Designing a minibinder against the flagellar protein FliL

The starting design is a helical minibinder of 94 residues: SEEEERARRIARRYLRRLEREIRESERGRRYPGLAEEFLRSPEFREIKEDLERAFFIFQIEDEEEVEALGEIAIPHFLRYALRWIERAARRRRQ

Its target is FliL: MKAWILMVMALMLPMAAMAEEAKEGEPKVSYISLSPPFVGNYALDGGPKLRVYKADVALRVNSDAAATAVKHHEPLIRNQLVALFTQQNLESMSNVEAKEKLRQEALKQVQQVLENEEGKPLVDDLLFNNLIVQ

Predicted structure:
């Protein structure tokens, strides 16, 4: 009975060693929140319905240099994302699959901005911490 | 609820601004009877409900976000209102 407990504890030792090695070789992951949240309109069709969104966006980076560059270029990144969100329509904002496509396109466009400004994409993920659509 | 009441209060502020902007617009001054007809219309009632819903759903906590949503909503609804007035005016011109 106690031998099985020791075997479980032995399996956990590599995890501690991996955490220490990860400290030496792992990227410094951090998240840059784009504040304030994005508030804007989409599906501009001249109709009576108010089509508005609120998006809380965070960018994942894996180095201090990338984080600094993202913060430096935040106005350009914000302008690019505003343009993208304004171009959305009812279908592209309507469901989980459409919102995932939007998330992937937003990441691509942020990476393009940073490629143009810094020579590298720098950001490896974009998250909607919240995306409310009317 | 308290959130619903807050949303209605904020929406009423922007609805009063929208009503003023409709009446004071070039088309509203040119067709004041049609402007008043629009403000009594089912379409304007839907605008009131839509704006109240937007302020409620977004759970906006600070005045900068309130202003951002309001500054989007006013031009949107004004454009719709002025188009409605112009179409109504055309129907009455022969």

The binder lays helices 4 and 5 across the target's strands and an adjoining loop. From helix 4, F58 rests against target V52, Y53, K54 and I132, while D50 hydrogen bonds to target Q134 and the backbone of L50. From helix 5, E65 pairs with target K54, and A68, L69 and I72 gather around target V39. Binder A73, H76, F77 and Y80 line the target loop at P48, K49 and L50.

All structures and outcomes here are computed, with nothing measured in a laboratory. Each step changes the working design, meaning the best binder so far, and is compared with it.

1. True or false: E65R is predicted to cost the binder some of its binding? Result: True, predicted binding drops. The glutamate forms a salt bridge with target K54, whereas the arginine lies against target P37. Putting a positive charge in place of a lysine's negative partner is the likely problem. E65 stays.

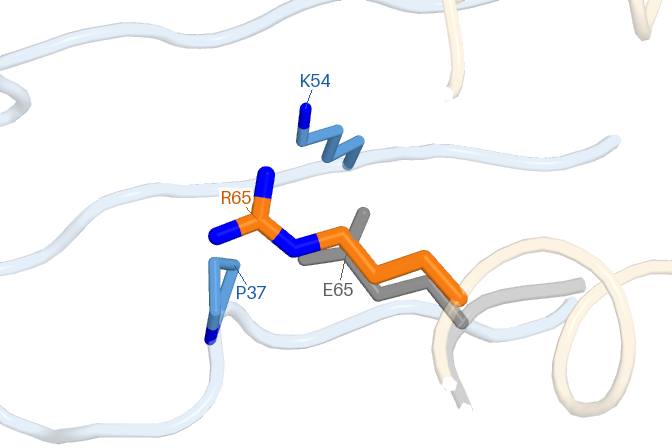
E65R beside target P37 and K54, with the old side chain gray, the new one orange and target residues blue. Only one of the repeated predictions is pictured each time, with dashes for its possible hydrogen bonds; a bond that most other predictions lack is treated as absent in the text.

2. What is the consequence of F58W/Y80M for binding? Result: Modelled binding is reduced. The tryptophan reaches target V39 but gives up I132 and the backbone hydrogen bond to K54, while the methionine still meets target P48. Binder D50 also lets go of target L50. The larger ring may shift helix 4, though the two changes cannot be judged separately. Neither is kept.

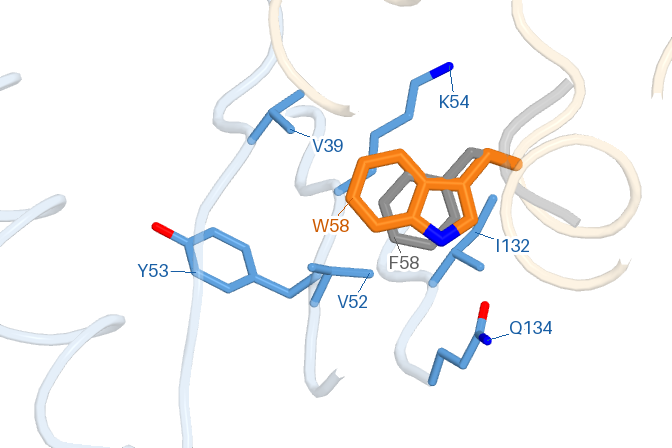
F58W among target V39, V52, Y53, K54, I132 and Q134.

3. Does I57Y/F77W gain or lose affinity relative to the working design? Result: It loses predicted affinity. Binder position 57 only grazes the target, before and after. W77 keeps the contact with target L50 and adds packing and a hydrogen bond at P48, but binder D50 loses its hold on L50 and its backbone bond to target Q134. The local gain may come at a greater price elsewhere, and the pair is dropped.

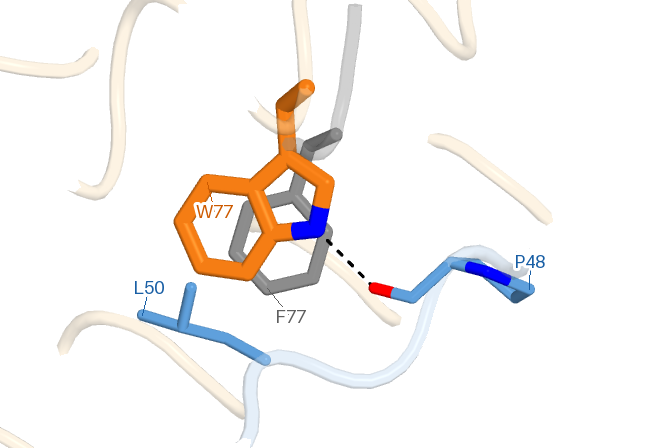
F77W next to target P48 and L50.

4. Is binding worse or better with D50T/R53S? Result: Far worse, in the prediction. T50 still touches target L50 but makes none of the aspartate's hydrogen bonds to L50 and Q134. S53 forms a hydrogen bond to target Q134, where the arginine simply lies alongside it. Losing the aspartate's bonds is a plausible cause, although the serine may contribute. The starting design stands.

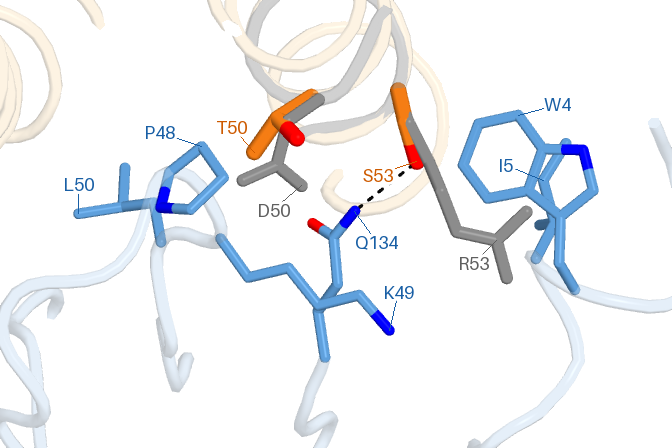
D50T/R53S, with the old binder laid onto the new pose, near target W4, I5, P48, K49, L50 and Q134.

5. Does F58S/L69Y/I72T bind less well than the working design? Result: Yes, it is predicted to bind far less well. The original side chains cover a largely nonpolar surface that includes target V39, V52 and I132. The variant cannot be placed reliably, so its contacts are unknown, but more polar replacements would presumably suit that surface poorly. All are discarded.

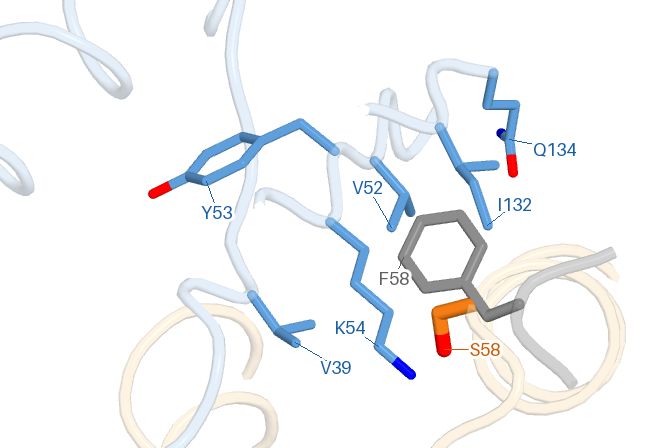
F58S with target V39, V52, Y53, K54, I132 and Q134.

6. How does L69A/I72M/F77L bind compared with the working design? Result: Much more weakly, as modelled. In the working design, these positions meet target V39, G40, L50 and V52, but no dependable arrangement emerges for the variant. The replacements are all nonpolar, which suggests that size and shape matter as well as greasiness. None is carried forward.

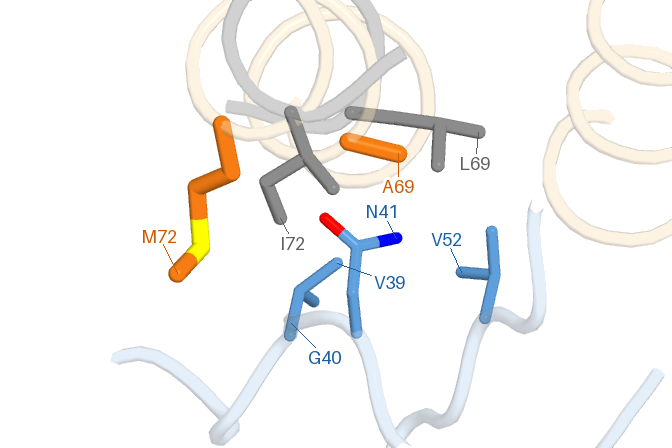
I72M and L69A near target V39, G40, N41 and V52.

7. True or false: L69F/F77Y/Y80V is expected to cost some binding? Result: True, computed binding is weaker. F69 keeps target V52 but misses V39, while Y77 and V80 retain their target partners, L50 and P48. Binder D50 again parts from L50. A rigid ring may fit the target's valines less well than leucine does, but this step does not isolate it. The working design is unchanged.

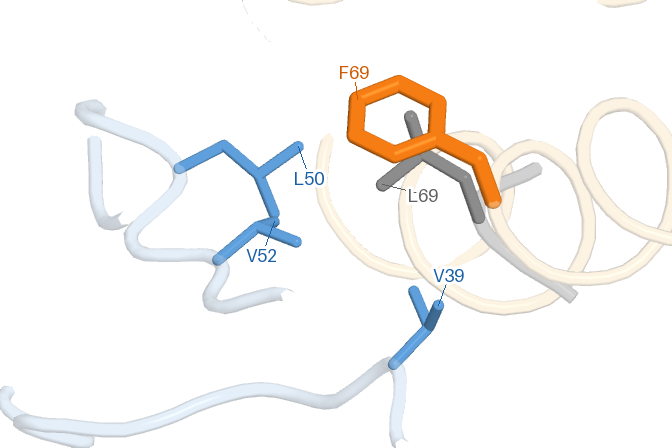
L69F beside target V39, L50 and V52.

8. What does L69Y/I72H do to binding? Result: Predicted binding is greatly reduced. The leucine and isoleucine cover target V39, G40 and V52, and with them replaced the binder's position is too uncertain to read contacts from. Rings bearing polar groups are probably a poor match for this patch. Both changes are set aside.

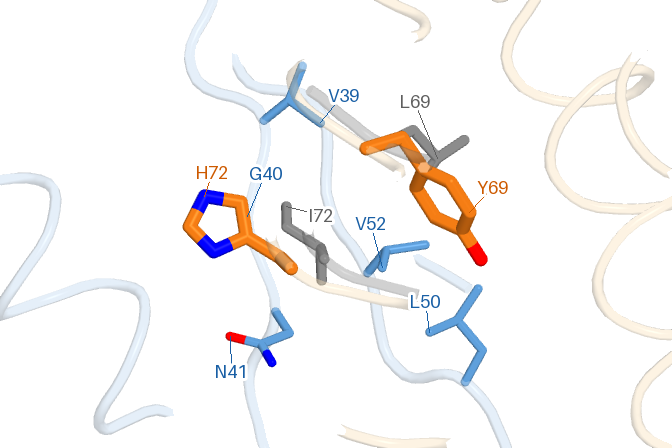
I72H and L69Y, with the variant laid onto the earlier design's pose, near target V39, G40, N41, L50 and V52.

9. Is affinity gained or lost with D50V/R79S? Result: Much of the predicted affinity is lost. Binder R79 has no lasting contact with the target, whereas D50 bonds to target L50 and Q134. Valine's side chain cannot form hydrogen bonds, so D50V is the likelier cause, though there is no trustworthy model of the complex in which to check. Neither change is adopted.

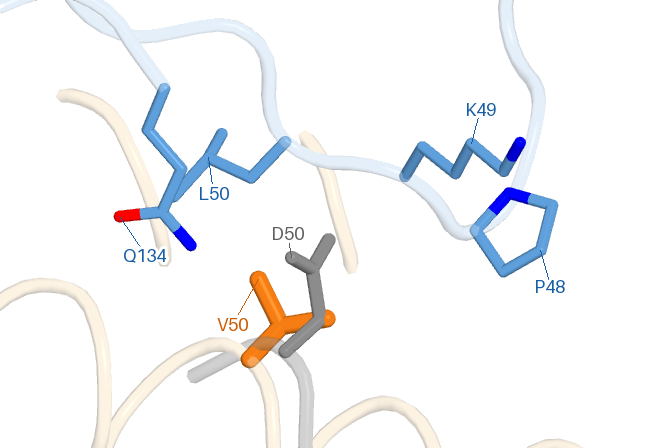
D50V near target P48, K49, L50 and Q134.

10. Does A54L/H76R make binding worse or better? Result: It is computed to be far worse. Binder A54 bonds through its backbone to target Q134, and H76 sits against target K49 and L50, bonding to the K49 backbone. The variant finds no convincing placement. Longer side chains might crowd either site, and both original residues stay.

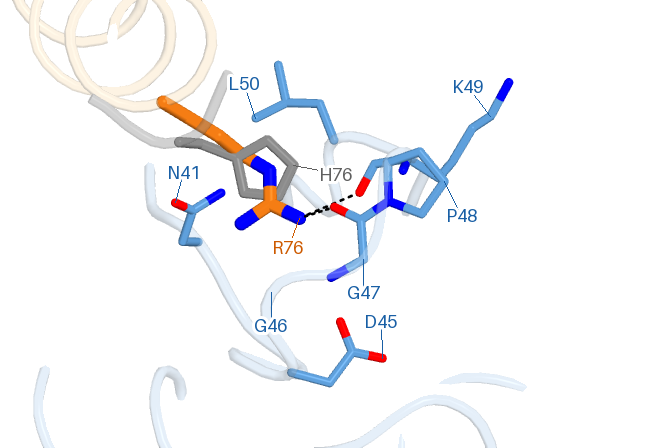
H76R with target N41, D45, G46, G47, P48, K49 and L50.

11. Does the Y14Q/P75A variant bind less well than the working design? Result: No, it is predicted to bind about as well. Neither position, in helix 1 or helix 5, keeps steady contact with the target before or after. Binder D50 sheds some contact with target L50 and Q134, and binder A68 with target V39, so a vanished contact does not always signal a penalty. The changes are not kept.

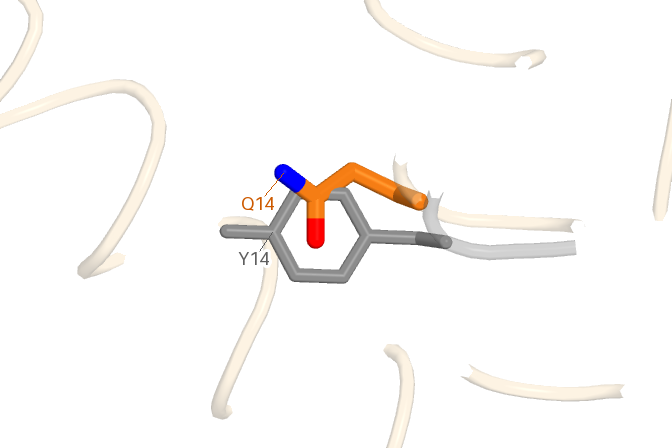
Y14Q, with no target residue close enough to be drawn.

12. How does binding with F58M compare with that of the working design? Result: It is tighter in the prediction. Methionine meets the same target residues as the ring: V52, Y53, K54 and I132. The backbone hydrogen bond to K54 passes to binder Q59, which also settles against I132. A flexible nonpolar chain plausibly fills the site while letting its neighbour approach the strands. F58M enters the working design.

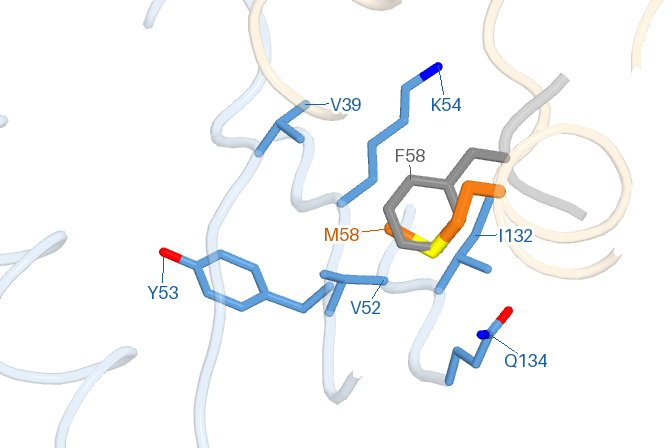
F58M among target V39, V52, Y53, K54, I132 and Q134.

13. True or false: A54T/I57V is predicted to cost the binder some binding? Result: False, it gains predicted binding. Binder position 54 trades a backbone bond to target Q134 for packing against L50, while position 57 still only brushes target I132 and Q134. Elsewhere, binder Q59 bonds to target N130, binder H76 bonds to the backbone of target G47, and binder E65 presses against target K54. The pair may seat the helices more snugly, and both are carried forward.

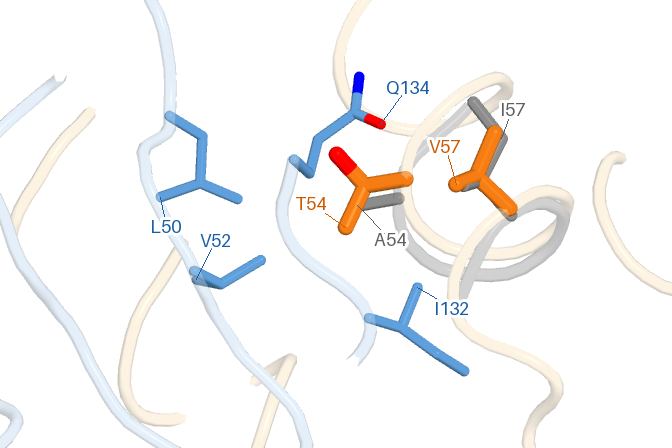
A54T/I57V near target L50, V52, I132 and Q134.

14. What is the effect of F55Y on binding? Result: Modelled binding is essentially unaltered. Neither ring engages the target steadily, so the added hydroxyl apparently has little to offer. Contacts from binder R53, Q59 and L69 to target Q134, N130 and V39, respectively, fade without evident cost. F55 stays.

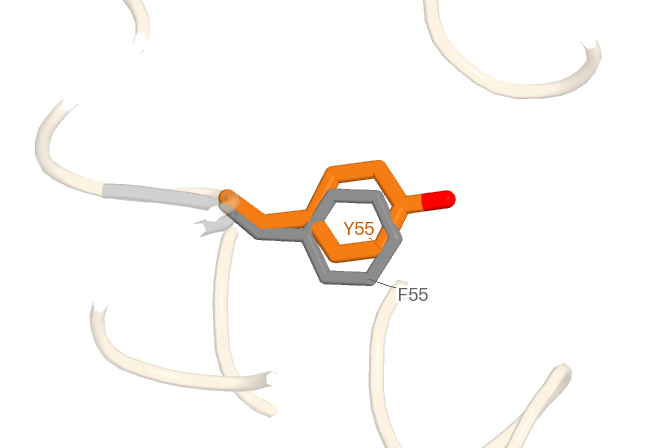
F55Y, with no target residue near enough to appear.

15. Does R53E gain or lose affinity against the working design? Result: Neither, predicted affinity is about the same. Like the arginine, the glutamate lies against target Q134, and both it and binder D50 now form salt bridges with target K49. These contacts do not explain the flat outcome, although charge pairs often repay little more than the cost of shedding water. R53 is retained.

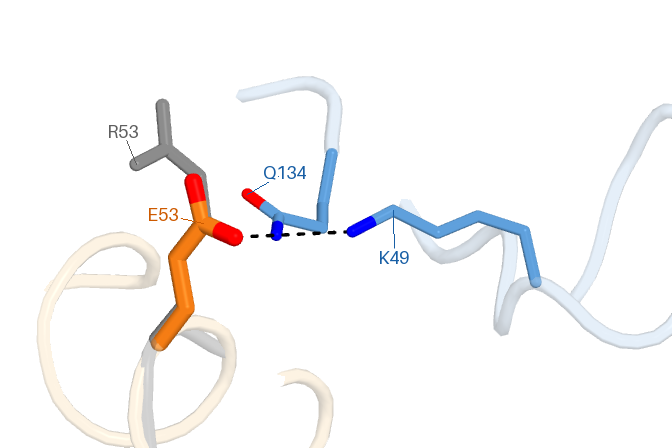
R53E beside target K49 and Q134.

16. Is binding worse or better with I60L/L69I/E71R? Result: Better, as computed. I69 keeps the leucine's target partners, V39 and V52, while binder I72 shifts from V39 to V52. L60 comes just within reach of target K54, and position 71 remains without a steady contact. A subtle repacking over the valines may be responsible, but no single change can claim the credit. All three join the working design.

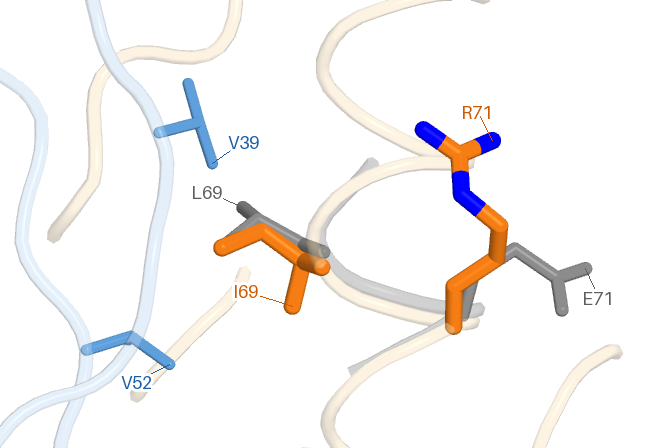
L69I and E71R with target V39 and V52.

17. Does V57E/M58I/A73I bind less well than the working design? Result: Yes, far less well in the prediction. Binder positions 57 and 73 meet target Q134 and L50, respectively, both before and after, and I58 adds target I132 and Q134 to the methionine's current partners. Yet binder E65 and I72 lose their packing with target K54 and V52, and binder H76 loses a bond to the backbone of target P48. The branched side chains may prop the helices out of place. The set is dropped.

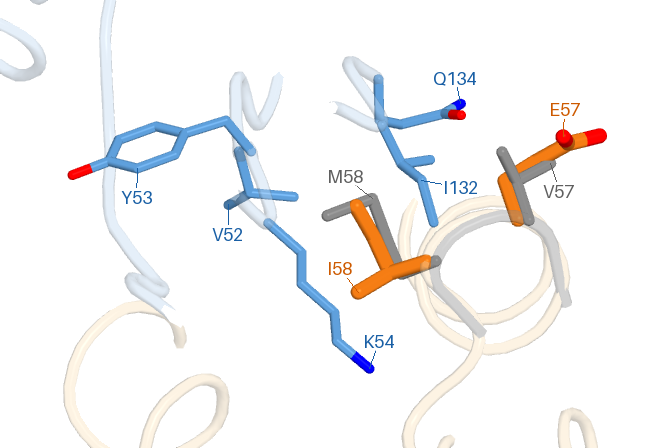
M58I and V57E near target V52, Y53, K54, I132 and Q134.

18. How does D50H/Q59H/E65M bind relative to the working design? Result: It is expected to bind much more weakly. H50 preserves the bond to the backbone of target L50, but H59 gives up the backbone bond to target K54 and the packing with I132. M65 touches target P37 and K54 but cannot form the salt bridge, and binder T54 leaves target L50. Stripping K54 of its polar partners probably contributes. None of these changes is kept.

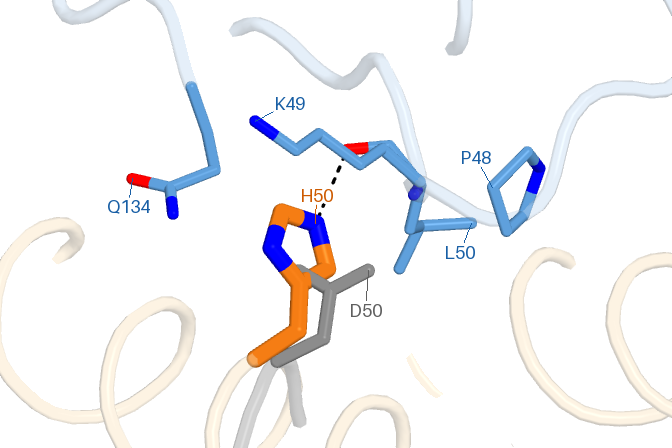
D50H beside target P48, K49, L50 and Q134.

The best design overall comes from step 16, carries A54T/I57V/F58M/I60L/L69I/E71R, and is predicted to bind far better than the start, with a confidently modelled interface: SEEEERARRIARRYLRRLEREIRESERGRRYPGLAEEFLRSPEFREIKEDLERTFFVMQLEDEEEVEAIGRIAIPHFLRYALRWIERAARRRRQ

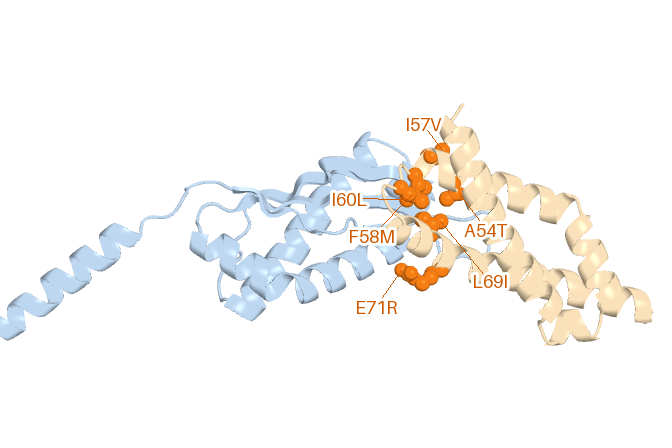
The final complex, with the target pale blue, the binder pale orange and the side chains that differ from the start as orange spheres.

So what does FliL want from a binder? Over its strands, the predictions favor nonpolar side chains of moderate size: methionine at binder position 58 against target V52, Y53 and K54, and isoleucines at 69 and 72 over the patch around target V39 and V52. Of the adopted changes, only F58M is tested alone. Target K54 appears best served by a negative charge at binder position 65 and a backbone hydrogen bond from binder Q59.

Along the target loop, the predictions favor binder D50 and H76 for hydrogen bonds to the backbone. Binder T54, A73 and F77 surround target L50, and binder Y80 covers target P48. These preferences are less certain individually, because they come from changes made in groups.

The predictions argue against arginine at binder position 65 and, again from grouped changes, against replacing D50, putting rings at 69, placing polar residues at 72, or using tryptophan, serine or isoleucine at 58. Extra salt bridges to target K49 bring no clear predicted gain. What they favor is a fit that holds the strands and the loop together, with each new contact weighed against what it displaces.